Interviewer: What surface does this nanobody cover on its target, a regulatory protein from Pseudonocardiaceae?

The target sequence is MRLLIDTSRVQFQVSKVGPKTDQNGVQRMERNTNVPMWSVQLVAMDDSGAEVINVTVTAPQPPKVDVGTSVNAVELQAIPWAQNGKNGVAYRASEIKQVTASKSSSSAASS

The starting binder is EVQLVESGGRLVRTGGSLRLSCAASGFTVRTASMGWFRQAPGKEREVVAAIRGRIGLRWHADFVKGRFTISRDNAKNTVYLQMNSLKPEDTAVYYCAASRSGPIALEGEVDYWGQGTQVTVSS

Here is the predicted structure of the unmutated complex.
């Protein structure tokens, strides 16, 4: 089951980007496609404050984003998991794109 | 003490709209994880939508995509579920849920439940 995240009211900035690794520091691969997995740490912000989420992206190359920049998380999803009596939510996006123009800033600034 | 009180459930026709409310007391919804679950007869309770944290990060189940929207009003300490384009398969008891410890996506994460409100969608 996948939960679709509404990103329209939240700004994201990158705080960390790197390979998603196992306990031995080896990058994890998507099991069926063998495509590398990346972890992008986002600071999600609005008028009320900020929270950090770690978002997994599966792609042949690392997302081309710089720490401290504003980004869009394309098709951001919350994926619930339950295992061994523990529960949680993993975050995934199909792509994380750096904001290339003032368009997002203009939309946020409009009255 | 924590209480969650749902309201707004009723009979509606297919294609209709309905808004559910959940008034919370004993804690604040502004920083909590809040959610809506539903249970049809003979089925397990399933998450419909949730909202978490100060920033109000929201998610919805795939089967309600584009039809249902969770929101909250921090001043009224209330969470809402706007339900549009209703179908007979949406017929269920809808429960408000809250968690103090983390995001809500599964039943096991819920610390507090409301009493439920019946939504019935007729053909």
């Amino acid at each position: 089951m996948r939960l679709l995240i509404d990103t329209s009211r939240v700004q994201f900035q990158v705080s960390k980007v790197g390979p998603k690794t196992d306990q031995n520091g080896v990058q994890r691969m998507e099991r069926n496609t063998n495509v590398p997995m990346w972890s992008v740490q986002l600071v999600a912000m609005d008028d009320s404050g900020a929270e950090v989420i770690n978002v997994t992206v599966t792609a042949p190359q690392p997302p081309k984003v710089d720490v401290g920049t504003s980004v869009n998380a394309v098709e951001l999803q919350a994926i619930p998991w339950a295992q061994n009596g523990k529960n949680g939510v993993a975050y995934r996006a199909s792509e994380i794109k750096q904001v290339t123009a003032s368009k997002s800033s203009s939309s946020a600034a409009s009255s | 003490e924590v209480q969650l009180v749902e309201s707004g459930g009723r009979l509606v026709r297919t294609g209709g709209s309905l808004r559910l409310s959940c008034a919370a007391s004993g804690f604040t919804v502004r920083t909590a994880s809040m959610g809506w679950f539903r249970q049809a007869p003979g089925k397990e309770r399933e998450v419909v939508a949730a909202i978490r944290g100060r920033i109000g990060l929201r998610w919805h189940a795939d089967f309600v995509k584009g039809r249902f929207t969770i929101s909250r009003d921090n001043a009224k300490n209330t969470v809402y579920l706007q339900m549009n384009s209703l179908k007979p398969e949406d017929t269920a008891v809808y429960y408000c849920a809250a968690s103090r410890s983390g995001p809500i996506a599964l039943e096991g994460e819920v610390d507090y439940w409301g009493q439920g409100t019946q939504v019935t969608v007729s053909s």

Designer: Mostly strands, with hydrophobic side chains among charged and polar ones. Numbering runs sequentially along each chain, without an antibody scheme. All structures and binding effects here are computed, with no experimental test.

Interviewer: The binder's Ile55, in CDR2, rests against target Ala44, Asp46, Ala50 and Glu51. Does methionine in its place leave binding intact?

Designer: No, predicted binding falls, so the start remains the current lead. No reliable placement emerges; perhaps this patch prefers a compact, branched side chain.

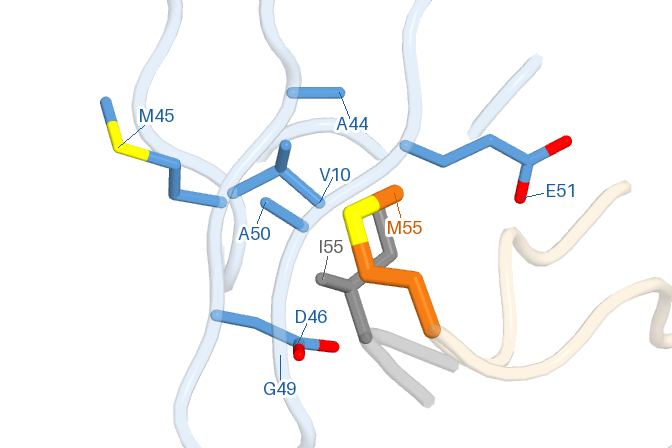
Methionine (orange) in place of Ile55 (gray), with target residues including Ala44, Asp46 and Glu51 (blue). Each close-up shows one of several predicted models, with close polar atoms joined by dashes; the text goes by what most predictions agree on, which may be fewer bonds.

Interviewer: Gly102, in CDR3, has no steady target contact. What happens with lysine there?

Designer: Binding likely rises sharply, making this the current lead. Lysine only grazes target Asn87, while framework Ala61 and Asp62 gain contacts at the target's N-terminus. So slight a local touch hardly explains the gain.

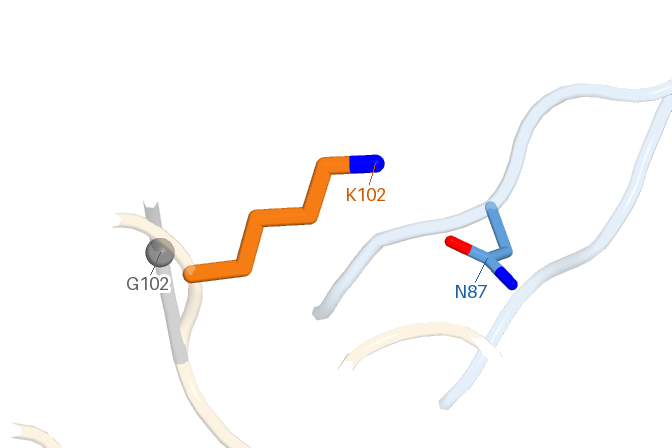
Lysine in place of Gly102, with target Asn87.

Interviewer: Trp59, in CDR2, lies against target Leu3, Ile5, Ala78 and Tyr91. Does tyrosine in its place hurt or help?

Designer: It hurts predicted binding badly, and the complex becomes uncertain. The smaller, more polar ring probably covers this hydrophobic patch less well.

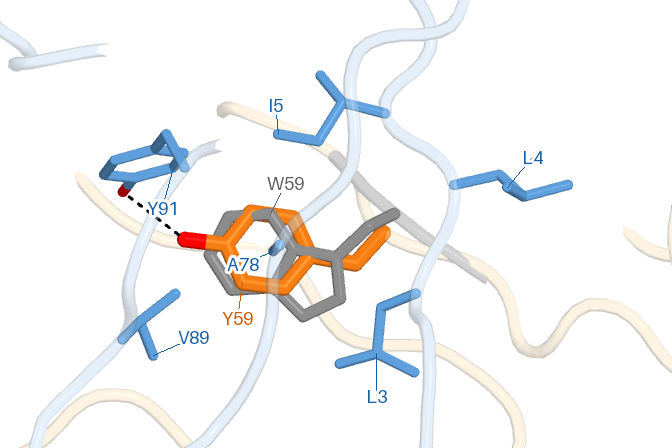
Tyrosine in place of Trp59, with target Leu3, Ile5, Ala78 and Tyr91.

Interviewer: Arg58, in CDR2, touches target Asp6, shares a backbone hydrogen bond with it, and sits near the target's like-charged Arg9. Does binding survive tyrosine there?

Designer: It is predicted to suffer greatly, with no dependable pose. Losing the positive charge near Asp6 may matter.

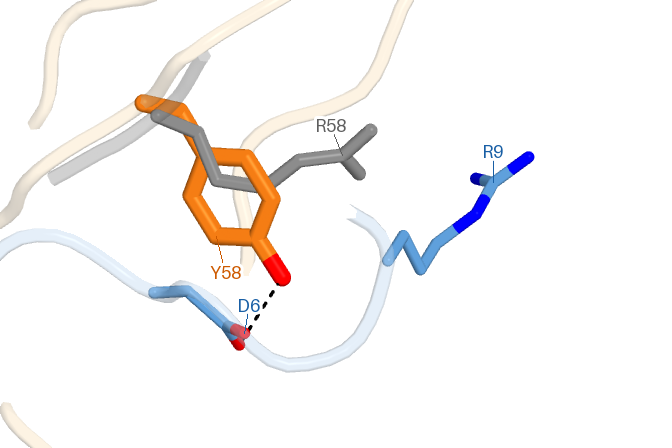
Tyrosine in place of Arg58, with target Asp6 and Arg9.

Interviewer: Leu57, in CDR2, contacts target Ile5. What happens with phenylalanine in its place?

Designer: Binding likely drops steeply. The binder cannot be placed with confidence, so a poor fit for the rigid ring is only a guess.

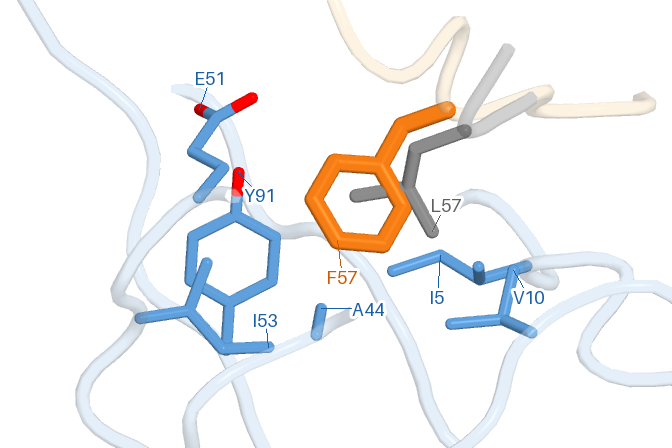
Phenylalanine in place of Leu57, with target Ile5, Val10 and Ile53.

Interviewer: Ala105, in CDR3, sits against target Pro80. Say whether methionine there hurts or helps.

Designer: It hurts severely in the prediction, leaving no trustworthy arrangement. There may be room for only a small side chain.

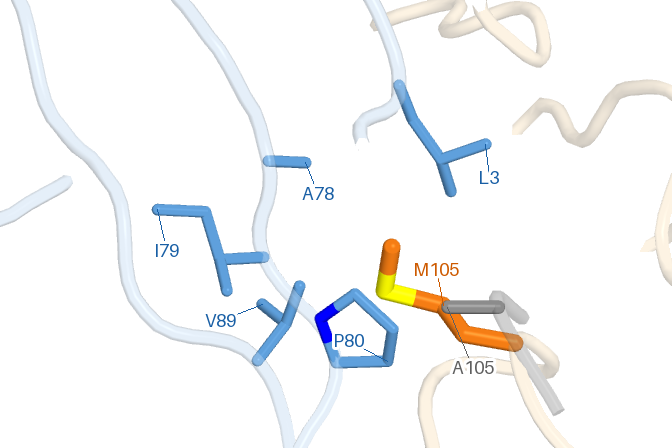
Methionine in place of Ala105, with target Leu3, Pro80 and Val89.

Interviewer: Back to Arg58, beside target Asp6 and Arg9. Does aspartate in its place leave binding intact?

Designer: No, modelled binding is far weaker. Aspartate keeps the backbone bond and forms a salt bridge with Arg9, but puts a negative charge beside Asp6, and some framework contacts with target Met1 and Arg2 disappear. Those costs may outweigh the bridge.

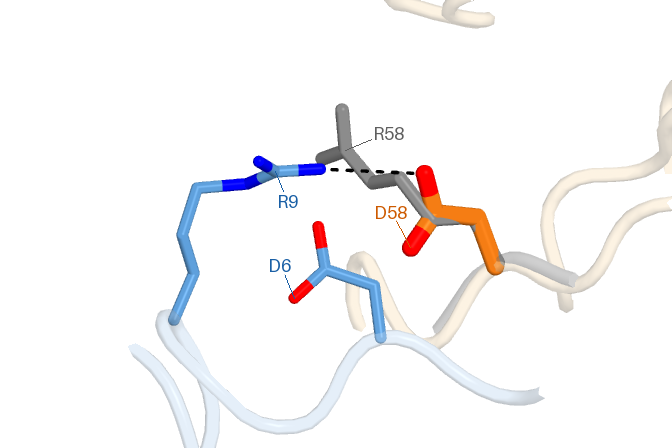
Aspartate in place of Arg58, with target Asp6 and Arg9.

Interviewer: Glu109, in CDR3, just brushes target Asn87, Gly88 and Val89. What happens with glutamine there?

Designer: Binding likely goes up, and the mutation joins Lys102 in the current lead. Glutamine hydrogen-bonds to the backbone of Gly88. Its amide can donate a hydrogen bond, unlike charged glutamate, which may explain the preference.

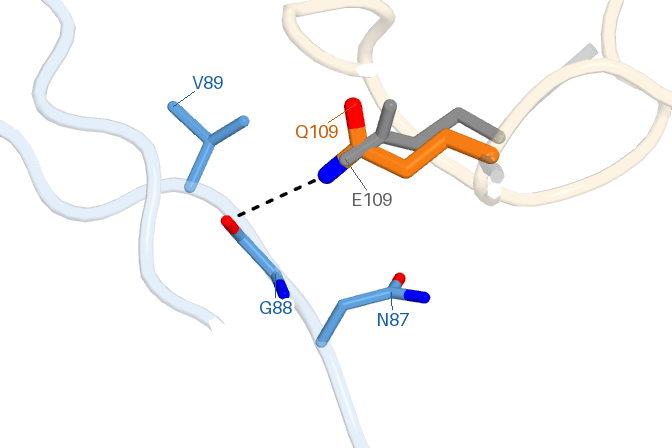
Glutamine in place of Glu109, with target Asn87, Gly88 and Val89.

Interviewer: Lys102 now hydrogen-bonds to the backbone and side chain of target Asn87. Does tryptophan in its place hurt or help?

Designer: It is expected to hurt greatly. The ring lies against target Asn87 and Gly88 without those bonds, and some contacts with target Met1, Leu3 and Tyr91 go. A flexible polar donor seems better suited here.

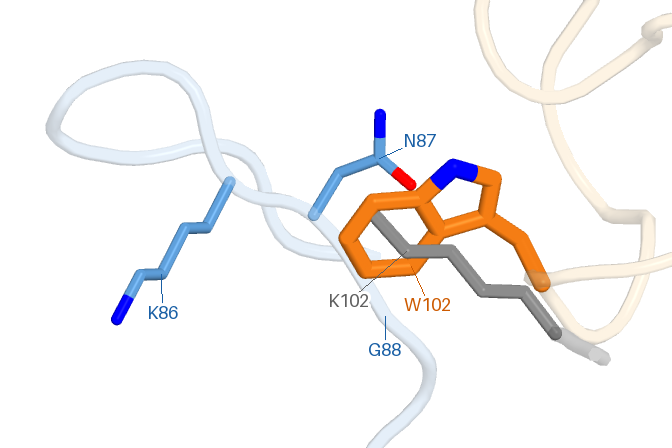
Tryptophan in place of Lys102, with target Lys86, Asn87 and Gly88.

Interviewer: Trp59 still covers target Leu3, Ile5, Ala78 and Tyr91. With Gln109 present, does tyrosine in place of Trp59 preserve binding?

Designer: No, computed binding falls again. Tyrosine keeps the other partners but misses Tyr91, suggesting that tryptophan's broader ring is needed to span the patch.

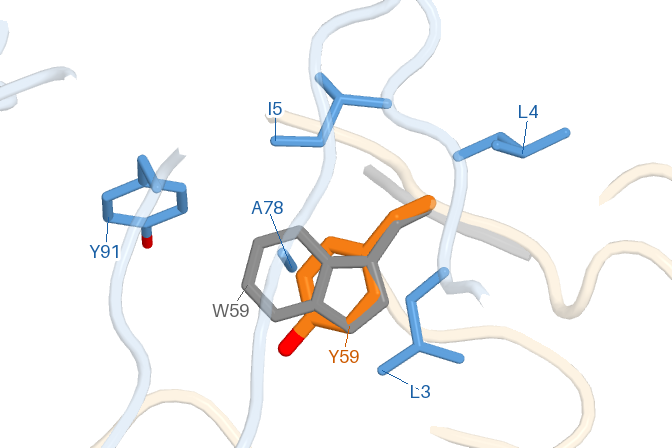
Tyrosine in place of Trp59, with target Leu3, Ile5, Ala78 and Tyr91.

Interviewer: Ile55 now touches target Gly49 as well as its earlier partners. What happens with tryptophan in its place?

Designer: Binding likely falls a long way, and no convincing pose appears. As with methionine, a longer side chain may not fit where isoleucine nestles.

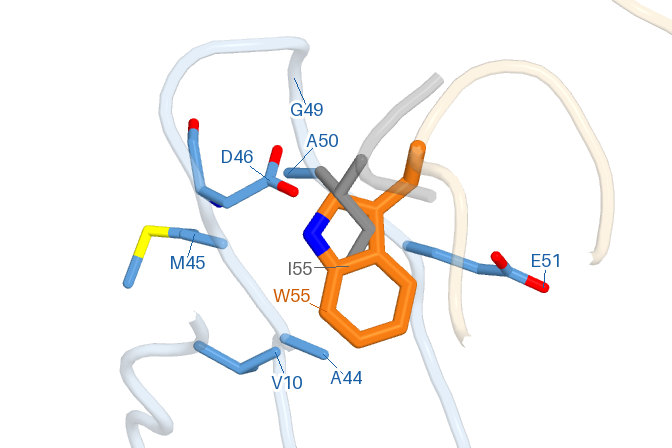
Tryptophan in place of Ile55, with target Ala44, Asp46, Gly49 and Glu51.

Interviewer: Pro103, in CDR3, leans on target Val89. Say whether tyrosine there hurts or helps.

Designer: It hurts predicted binding heavily, leaving the contacts uncertain. Proline may both shape the loop and fit snugly against Val89.

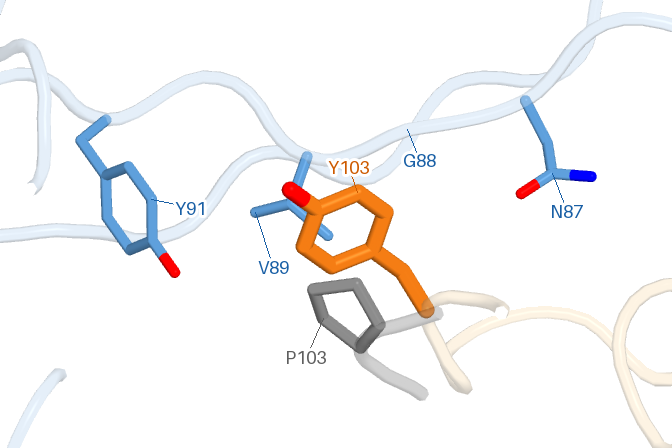
Tyrosine in place of Pro103, with target Asn87, Val89 and Tyr91.

Interviewer: Arg52, in CDR2, forms a salt bridge with target Glu51. Does serine in its place leave binding intact?

Designer: No, it impairs modelled binding. Short, neutral serine makes no lasting contact, and the binder's Trp59 loses target Tyr91. The missing charge pair is the likeliest cause.

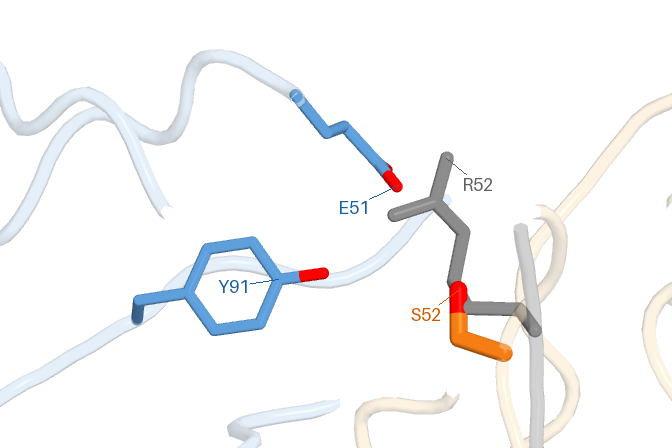
Serine in place of Arg52, with target Glu51 and Tyr91.

Interviewer: What happens with tryptophan in place of Leu57, which touches target Ile5?

Designer: Binding likely goes down. The ring reaches target Ile5, Val10, Phe12, Ala44, Ile53 and Leu76, but the binder's Ile55 loses target Glu51, and its Ala61 and Asp62 lose target Met1. Accommodating the ring may unsettle the rest of the interface.

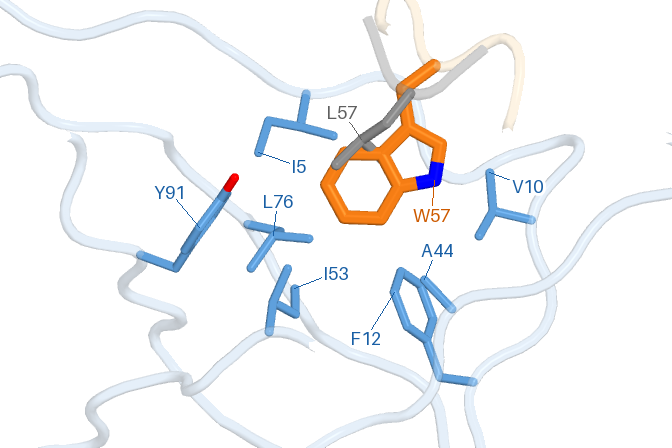
Tryptophan in place of Leu57, with target Ile5, Val10, Phe12 and Leu76.

Interviewer: Gly53, in CDR2, only skims target Glu51. Does proline there hurt or help?

Designer: It helps predicted binding and enters the current lead. Proline makes no steady contact itself, but the binder's Gly56 gains a backbone hydrogen bond to target Asp46, while its Leu57 eases off target Ile5. Proline may stiffen the loop in a useful shape.

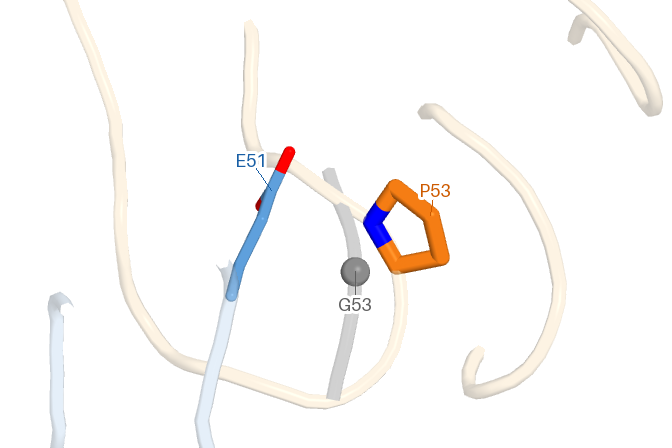
Proline in place of Gly53, with target Glu51.

Interviewer: Thr31, in CDR1, has no stable contact with the target. Does serine in its place leave binding intact?

Designer: Yes, essentially untouched in the prediction, and the current lead keeps threonine. Serine also makes no steady contact, probably because this position lies outside the interface.

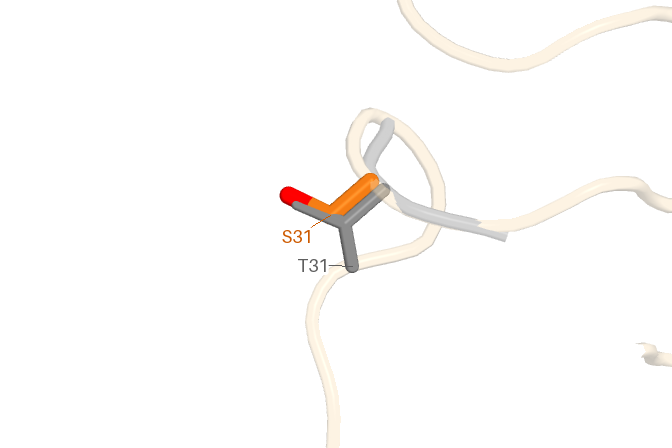
Serine in place of Thr31, with no target residue close enough to draw.

Interviewer: Leu57 now lightly brushes target Ile5, Val10, Phe12, Glu51 and Ile53. What happens in the trial with tyrosine there?

Designer: Binding likely drops sharply. Tyrosine meets Ile5, Val10 and Glu51 and hydrogen-bonds to target Tyr91, yet framework contacts with target Met1 and Arg2 thin out. Again, local gains seem to carry a distant cost.

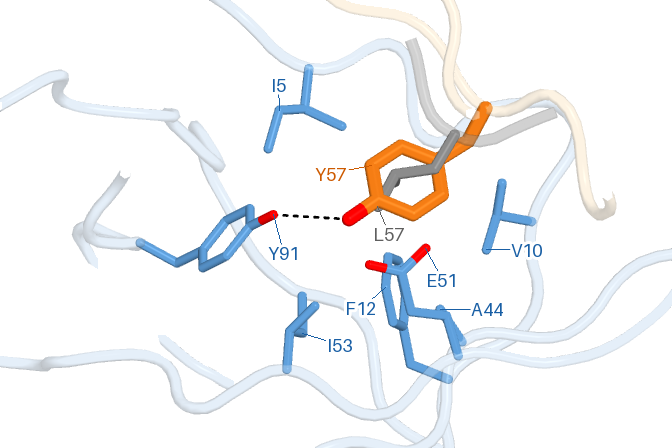
Tyrosine in place of Leu57, with target Ile5, Val10, Glu51 and Tyr91.

Interviewer: Which design ranks best overall?

Designer: The one with proline in place of Gly53, lysine in place of Gly102 and glutamine in place of Glu109. It is predicted to bind far better than the start, with a confidently modelled interface.

Its sequence is EVQLVESGGRLVRTGGSLRLSCAASGFTVRTASMGWFRQAPGKEREVVAAIRPRIGLRWHADFVKGRFTISRDNAKNTVYLQMNSLKPEDTAVYYCAASRSKPIALEGQVDYWGQGTQVTVSS

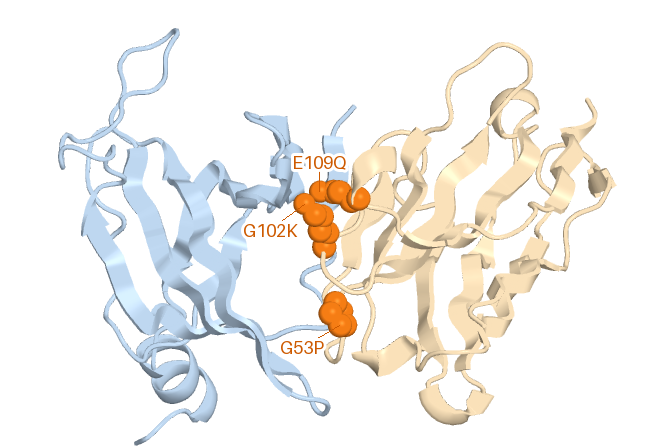
The final complex, with the target pale blue, the binder pale orange and the mutated side chains as orange spheres.

Interviewer: What does this target want from a binder?

Designer: The predictions favor backbone pairing of the binder's Arg58, His60 and Asp62 with target Asp6, Leu4 and Arg2, plus framework contact around target Met1. In CDR2 they favor broad, hydrophobic Trp59, branched Ile55, modest Leu57, rigid Pro53, and positive Arg52 and Arg58. In CDR3 they favor compact Pro103 and Ala105 against target Val89 and Pro80, with hydrogen-bonding Lys102 and Gln109 facing target Asn87 and Gly88.

They disfavor extra bulk at binder positions 55, 103 and 105, aromatic rings at 57, 58 and 102, a smaller ring at 59, and removal of the positive charge at 52 or 58. Added contacts appear to be a poor trade when they loosen the framework's hold on the target's N-terminus.